# Side-chain swaps in a nanobody against a Leuconostoc mobile element protein

The target, a mobile element protein from Leuconostoc or possibly one domain of it: MSKYSNEFKLMVVKEWLSGQNSLPELVKKYAINNDHAIREWRDEYLVTDSIGSKNHKSYSPEFKMTVLNYLETHSHSEAARHFAVFPSTTIGNWLRSYRIFGYQVGTAMG

The starting nanobody, numbered sequentially rather than by an antibody scheme: QVQLVESGGGLVQPGGSLRLSCAASGFTFSRARFNWYRQVPGQGLEWVTSISTDGEIYYADSVKGRFTVSRDNPKSTVSLQMNSLKPEDTGVYYCMAFEKGKPNGPHWGQGTQVTVSS

Predicted starting complex, target first:
Amino acid sequence: MSKYSNEFKLMVVKEWLSGQNSLPELVKKYAINNDHAIREWRDEYLVTDSIGSKNHKSYSPEFKMTVLNYLETHSHSEAARHFAVFPSTTIGNWLRSYRIFGYQVGTAMG
Amino acid sequence: QVQLVESGGGLVQPGGSLRLSCAASGFTFSRARFNWYRQVPGQGLEWVTSISTDGEIYYADSVKGRFTVSRDNPKSTVSLQMNSLKPEDTGVYYCMAFEKGKPNGPHWGQGTQVTVSS
Repeated sequence: MSKYSNEFKLMVVKEWLSGQNSLPELVKKYAINNDHAIREWRDEYLVTDSIGSKNHKSYSPEFKMTVLNYLETHSHSEAARHFAVFPSTTIGNWLRSYRIFGYQVGTAMG
Repeated sequence: QVQLVESGGGLVQPGGSLRLSCAASGFTFSRARFNWYRQVPGQGLEWVTSISTDGEIYYADSVKGRFTVSRDNPKSTVSLQMNSLKPEDTGVYYCMAFEKGKPNGPHWGQGTQVTVSS
């Protein structure tokens, strides 16, 4: 669970998008330890119109493999944005499961 | 079948203007948000602008005041008017759509090349 509420994340992102504060100013103002986190919050908002939406759909094994194949040439953050899979740690979990179990297309991993 | 087709790219001198279009089909256009991104040579994909279903508009600082995004729901088209173009605006511009409240992913166009060079 993130130490920041979804409401807080959205507030920070909107301050950034409005031009009220730069990213370094927001990091300092709110004592956020990782500007990568704010960039991911912005990506989620800009792509999905929301942060922390409870749109928990079951992802097919085929979709997961498509996302994992994208990582051969792109970062986790890029994949998260491209496929709208937030948070990007979800993709990390899929990758870890694939490496440990070596499962094939059609295996459900949740 | 969802399609996003960008057009309007080309070669233009610094200070010039271009108007990009993104023609959309295969989903409920009025329920989708649209983003423009650009792939700048030697850099990652950069967010340029967003226009929501409610008409909320945001611009990256690097383009604010020079670019204007708009949507035409009856024509299923998003436009990006680019004025006062600079060499650093050079790149492949991609349209992205996300239908709000639907789990049918974001959809990406294939891109249109913009080149700003003297």

All structures and binding effects described here came from computational prediction, not from experiments at the bench.

## Phe98 to Tyr and Pro106 to Leu

The first mutant carried two swaps in the binder's CDR3 loop. Phe98 had rested against target Val47 and Thr48, and Pro106 against target Val47, Phe83 and Ala84. Predicted binding showed a large loss relative to the starting design, which remained the reference.

Tyr98 kept the old ring's partners, while Leu106 lost Val47, and binder Arg33 lost its hydrogen bond to the target's Leu46 backbone. Leucine's bulk may have shifted the loop, though the swaps were not separated here.

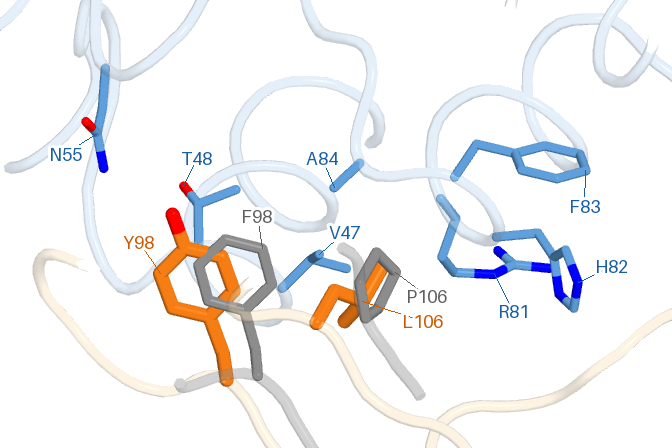
Phe98 to Tyr and Pro106 to Leu near target Val47, Thr48, Phe83 and Ala84, with old side chains gray, new ones orange and target residues blue. Only one of the repeated predictions is pictured each time, with dashes for its possible hydrogen bonds; the discussion ignores those that don't recur across predictions.

## Tyr58 to Gln

In CDR2, Tyr58 had packed against target Leu17 and Tyr45. Once glutamine was introduced, the nanobody became a far weaker predicted binder. It could not be placed reliably on the target, suggesting that a flexible, polar side chain was a poor substitute for a ring on this hydrophobic patch.

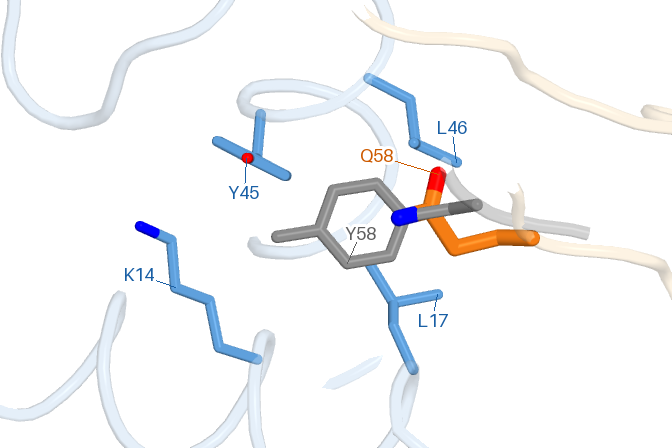
Tyr58 to Gln beside target Leu17 and Tyr45.

## Ser50 to Lys and Tyr58 to Trp

Also in CDR2, Ser50 had only grazed target Leu46, while Tyr58 lay on target Leu17 and Tyr45. Once both swaps were made, the modelled interaction was strengthened, and this mutant became the reference.

Lys50 packed on Leu46, hydrogen-bonded to the backbone of Tyr45 and Leu46, and formed a salt bridge with target Asp49. Trp58 kept tyrosine's partners and added target Ser18. Either the long, charged chain or the broader ring could have supplied the gain.

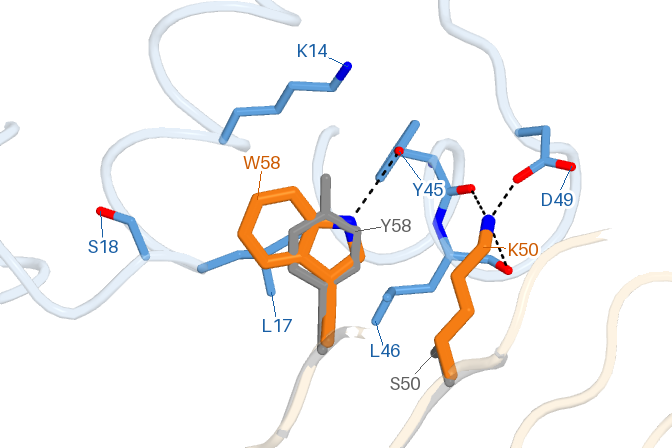
Ser50 to Lys and Tyr58 to Trp with target Leu17, Ser18, Tyr45, Leu46 and Asp49.

## Met96 to Ile

Met96, in CDR3, had leaned on target Val47. The binder bearing isoleucine there was predicted to engage the target far less tightly than the reference did, and no dependable bound arrangement emerged. Both residues are hydrophobic, so shape was the likely problem: isoleucine branches beside the backbone and lacks methionine's flexible reach.

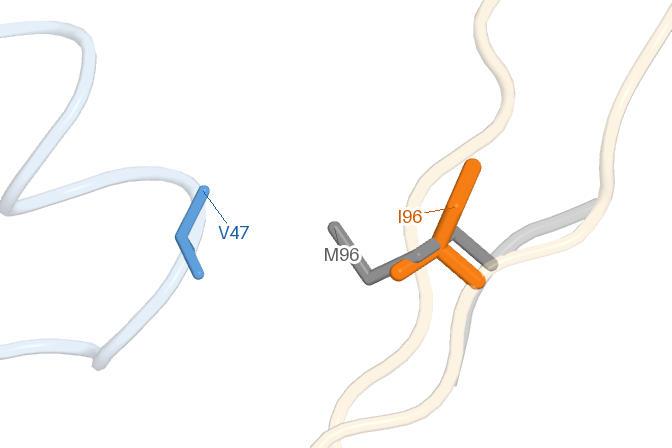
Met96 to Ile next to target Val47.

## Pro106 to Gly

In the reference, Pro106 sat against target His82, Phe83 and Ala84. For the glycine mutant, computed binding showed a gain, making it the new reference.

Gly106 merely brushed Ala84, but binder Asn104 now reached target Phe63 and binder Asn35 packed on target Leu46. Some hydrogen bonds elsewhere disappeared. Removing proline's ring may have let CDR3 settle more comfortably.

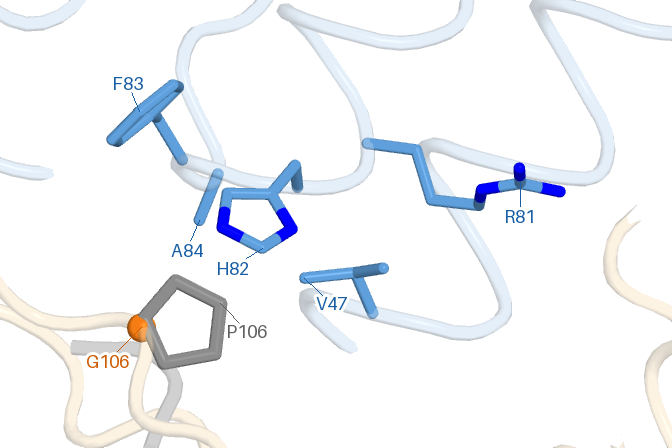
Pro106 to Gly near target His82, Phe83 and Ala84.

## Arg33 to Glu and Phe98 to Leu

Arg33, in CDR1, had formed a salt bridge with target Asp49, and Phe98 now touched target Val47, Thr48, Asn55 and Ala84. With both swaps introduced, the nanobody became a much weaker predicted binder, and its position on the target was uncertain. Glutamate may have been repelled by Asp49, and leucine may have covered less than the ring, so neither could take the blame alone.

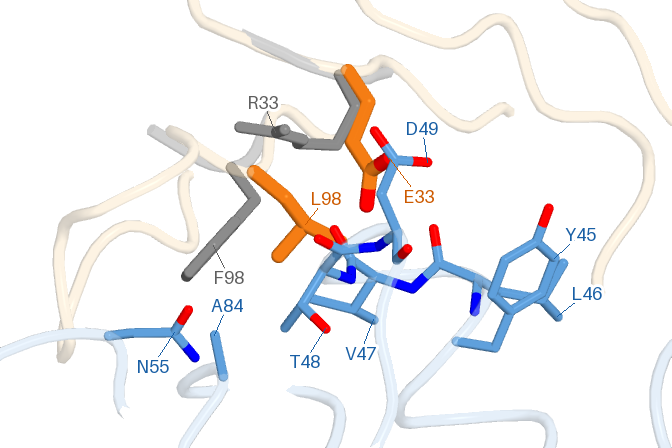
Arg33 to Glu and Phe98 to Leu, overlaid on the earlier design's pose, near target Val47, Thr48, Asp49 and Ala84.

## Phe98 to Arg

This mutant changed only Phe98, the ring lying among target Val47, Thr48, Asn55 and Ala84. Once arginine took its place, the predicted interaction was severely undermined.

Arg98 made only glancing contact with Val47, Thr48 and Ala84, and binder Asn104 left target Phe63. A flexible, charged side chain probably suited this largely nonpolar spot poorly.

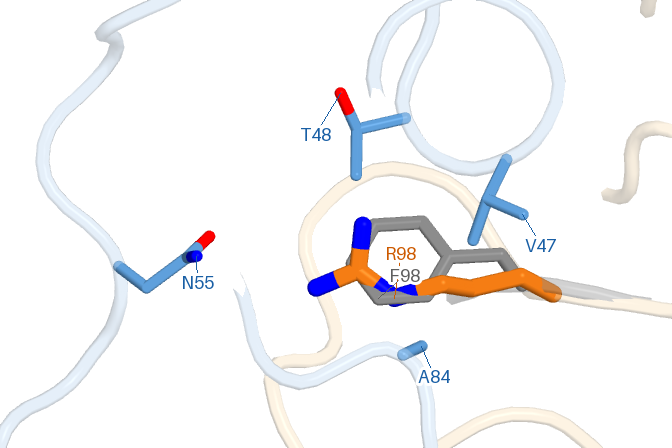
Phe98 to Arg among target Val47, Thr48, Asn55 and Ala84.

## Arg33 to Tyr

Arg33 had both packed against target Asp49 and paired with its charge. The binder bearing tyrosine instead was expected to engage the target about as tightly as the reference, which kept its arginine.

Tyr33 lay against target Thr48 and Asp49, and binder Lys50 gained packing on Asp49. The Arg33 salt bridge thus seemed dispensable, perhaps because packing compensated and Lys50 still offered a positive charge.

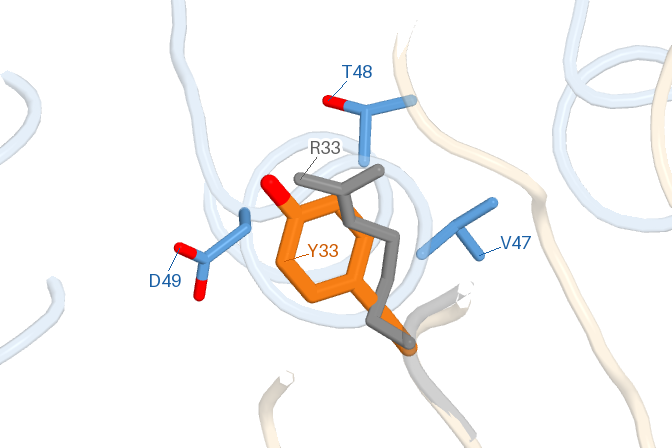
Arg33 to Tyr beside target Thr48 and Asp49.

## Asn35 to Thr

Asn35, in CDR1, had packed on target Leu46 and hydrogen-bonded to its backbone. Modelled binding of the threonine mutant fell far below that of the reference.

Thr35 kept the hydrogen bond but not the packing, and binder Lys50 lost its own bond to the Leu46 backbone. The shorter, branched residue may have disturbed its neighbor, although these modest changes hardly explained so large a loss.

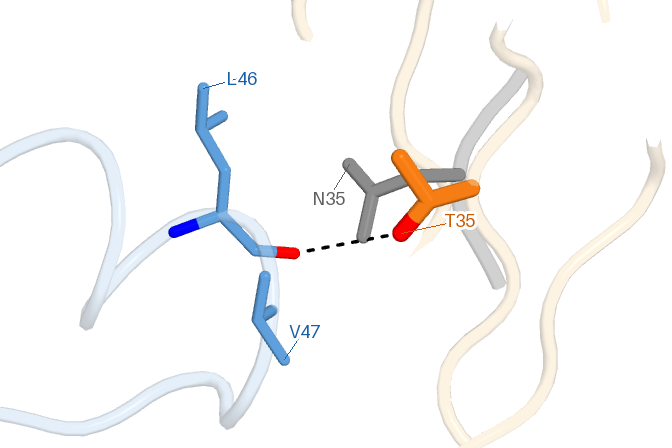
Asn35 to Thr beside target Leu46 and Val47.

## Pro103 to Glu and Gly106 to Ala

Both CDR3 residues had made only faint contact, Pro103 with target His56, Ser58, Tyr59 and Phe63, and Gly106 with target Ala84. Once the swaps were introduced, the nanobody became a tighter predicted binder and took over as the reference.

Glu103 packed against target His56, Tyr59, Ser60 and Phe63 and hydrogen-bonded to Ser60's side chain and backbone. Ala106 set its methyl group on target Phe83. Either could have helped, and this mutant alone could not say which.

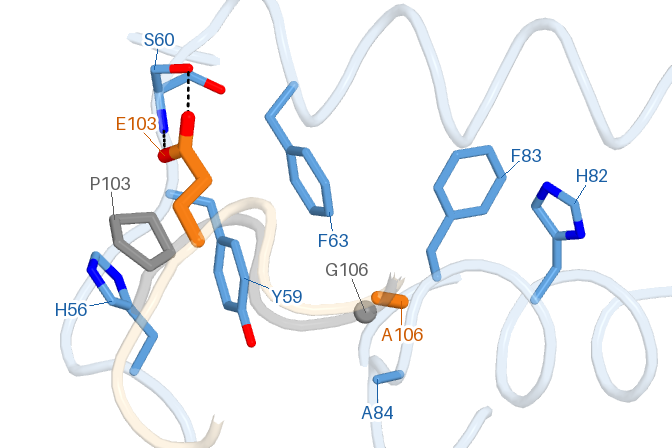
Pro103 to Glu and Gly106 to Ala near target His56, Tyr59, Ser60, Phe63 and Phe83.

## Phe98 to Arg and Glu103 to Arg

Phe98 had covered the patch around target Val47, while Glu103 bonded to target Ser60. With arginine at both positions, the computed interaction was greatly undermined.

Arg98 lost target Thr48 and Asn55 and lay near the like charge of target Lys57. Arg103 moved to target Ser58, and binder Ala106 left target Phe83. Arg98 had already been costly alone, so little could be concluded about Arg103.

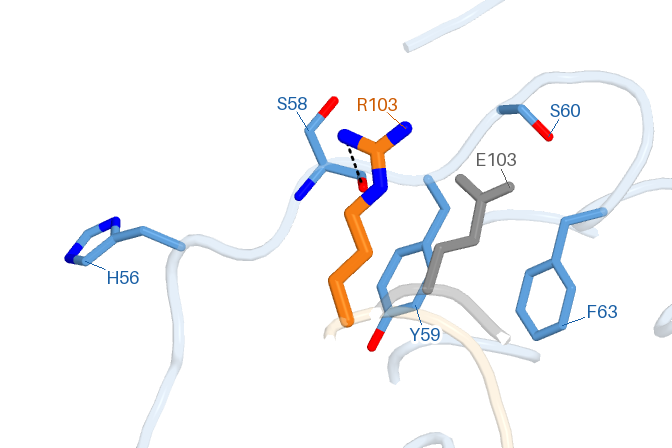
Glu103 to Arg near target His56, Ser58, Tyr59, Ser60 and Phe63.

## Thr53 to Ser

Thr53, in CDR2, had scarcely reached target Asp49. The binder bearing serine was predicted to hold the target about as tightly as the reference did, and the swap was not kept. Ser53 was just as peripheral, so the missing methyl group probably had contributed little.

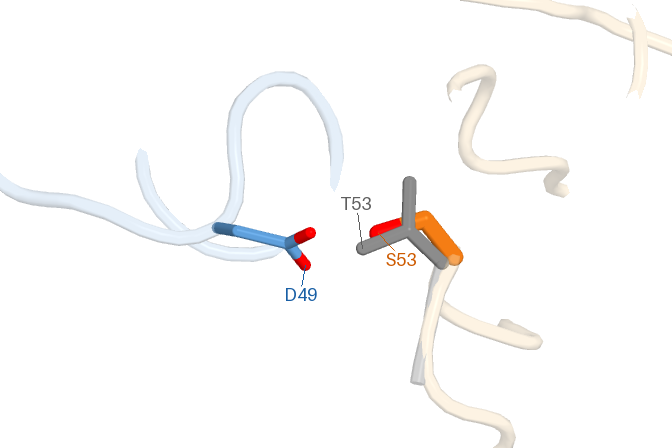
Thr53 to Ser near target Asp49.

## Trp58 to Val and Glu103 to Tyr

Trp58 had spread across target Lys14, Leu17, Ser18 and Tyr45, also hydrogen-bonding to Tyr45, while Glu103 sat by target Ser60. Predicted binding of this mutant showed a loss relative to the reference.

Val58 reached only Leu17, and Tyr103 only target Tyr59. Binder Lys50 and Lys64 also lost hydrogen bonds to the target's backbone. Valine was plausibly too small for its patch, though Tyr103 may have contributed.

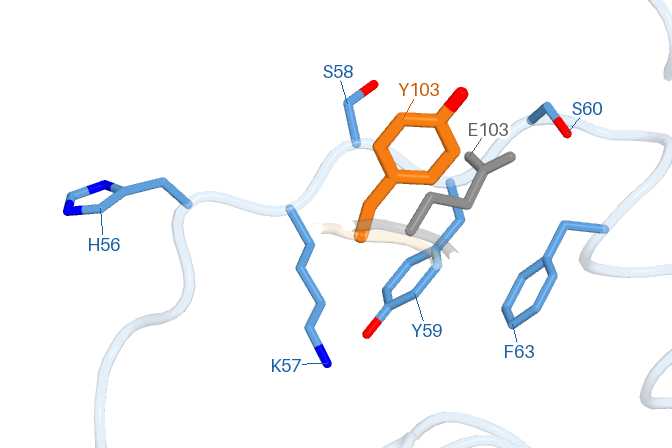
Glu103 to Tyr near target His56, Tyr59, Ser60 and Phe63.

## Trp58 to Tyr and Phe98 to Lys

These swaps replaced the ring spanning target Lys14, Leu17, Ser18 and Tyr45 and the ring beside target Val47 and Thr48. Once both were introduced, the nanobody became a far weaker binder in the prediction.

Tyr58 held Leu17 and Tyr45 but lost Lys14 and Ser18. Lys98 touched only target Val47 and Ala84. The arginine result made the charge at position 98 a likely contributor, but the smaller ring at 58 could have mattered too.

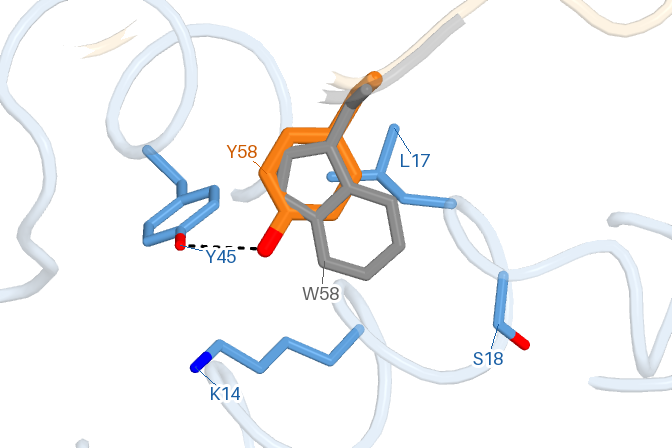
Trp58 to Tyr against target Lys14, Leu17, Ser18 and Tyr45.

## Phe98 to Tyr and Glu103 to Pro

Phe98 had touched target Val47, Thr48, Asn55 and Ala84, and Glu103 had bonded to target Ser60. With both swaps made, the modelled interaction was preserved at about the level of the reference, which stayed unchanged.

Tyr98 retained all but Asn55, and Pro103 packed only on target Tyr59. An aromatic ring at 98 apparently sufficed, hinting that Leu106 had been the first mutant's problem, albeit in a different background.

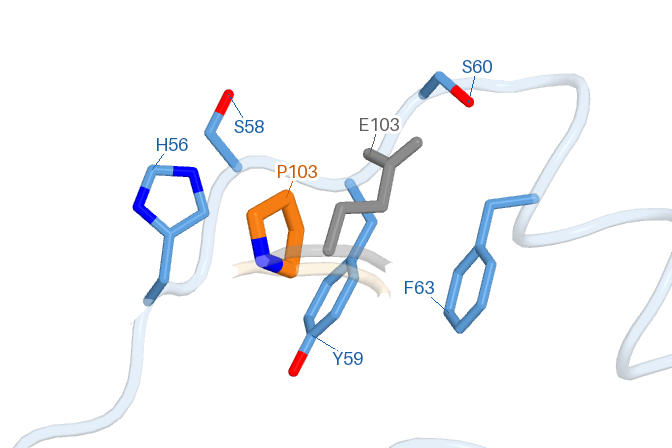
Glu103 to Pro near target His56, Tyr59, Ser60 and Phe63.

## Glu103 to Pro

This mutant changed only Glu103, which had contacted target His56, Tyr59, Ser60 and Phe63. The binder bearing proline was expected to engage the target about as tightly as the reference, so glutamate stayed.

Pro103 touched only His56, and the Ser60 hydrogen bonds vanished at no evident cost. Because this mutant kept Ala106, that small swap probably supplied most of the earlier joint gain. A rich set of contacts need not mean that a residue matters.

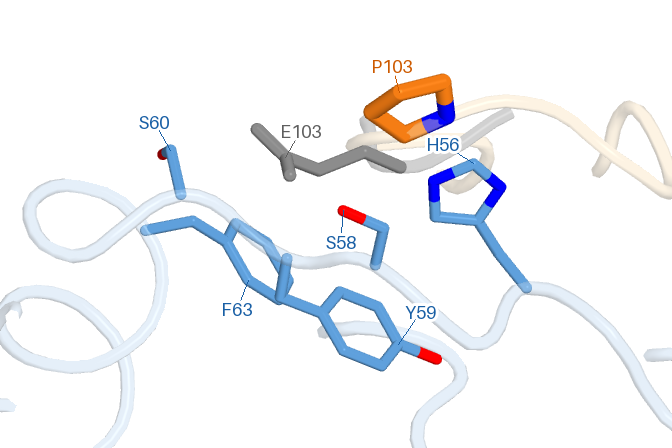
Glu103 to Pro alone, beside target His56, Ser58, Tyr59 and Ser60.

## Asn35 to Ser and Phe98 to Leu

Asn35 had hydrogen-bonded to the target's Leu46 backbone, and Phe98 had lain among target Val47, Thr48, Asn55 and Ala84. Computed binding of this mutant showed a large loss against the reference.

Ser35 hardly reached Leu46, and binder Lys50 lost its bond to that backbone, as it had with Thr35. Leu98 kept all its predecessor's partners but Asn55. Shortening residue 35 was a plausible cause, though leucine was never tested alone.

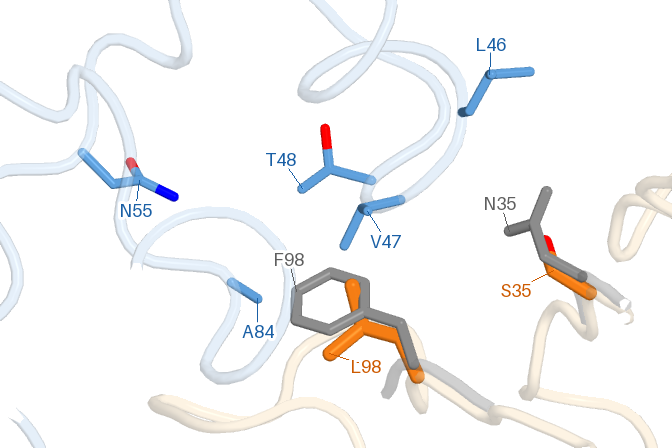
Asn35 to Ser and Phe98 to Leu near target Leu46, Val47, Thr48 and Ala84.

## What the predictions favor against this target

The best design carried Lys50, Trp58, Glu103 and Ala106. It was predicted to bind far better than the starting nanobody, with a confidently modelled interface.

Its sequence: QVQLVESGGGLVQPGGSLRLSCAASGFTFSRARFNWYRQVPGQGLEWVTKISTDGEIWYADSVKGRFTVSRDNPKSTVSLQMNSLKPEDTGVYYCMAFEKGKENGAHWGQGTQVTVSS

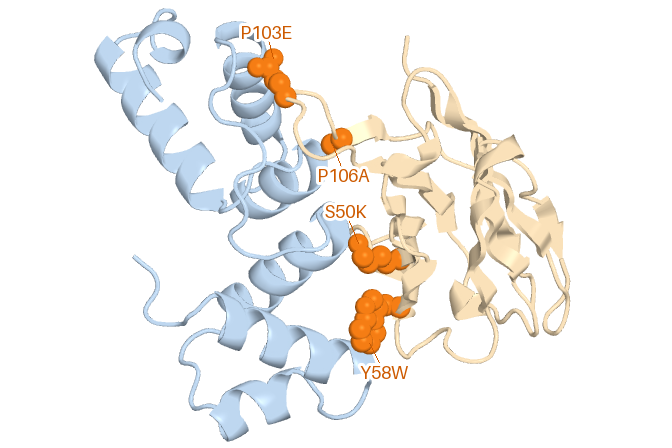
The whole final complex, with the target pale blue, the binder pale orange and side chains differing from the start as orange spheres.

The predictions centered on the target's stretch from Tyr45 to Asp49. They favored binder Asn35 bonding to the Leu46 backbone, flexible Met96 against Val47, and an uncharged aromatic ring, phenylalanine or tyrosine, at 98. They also favored lysine at 50, reaching Leu46 and Asp49, together with tryptophan at 58 over target Leu17 and Tyr45. Binder position 106 did best with little bulk, preferably alanine against target Phe83. Framework residues Tyr37, Leu45, Trp47 and Trp108 of the binder also contacted the target but were never varied.

Binder positions 33, 53 and 103 tolerated the single swaps tried. The predictions argued against a positive charge at 98, branching at 96, a shorter side chain at 35 and loss of the ring at 58. On weaker evidence from paired swaps, they also disfavored leucine at 106 and an acidic residue at 33, facing target Asp49.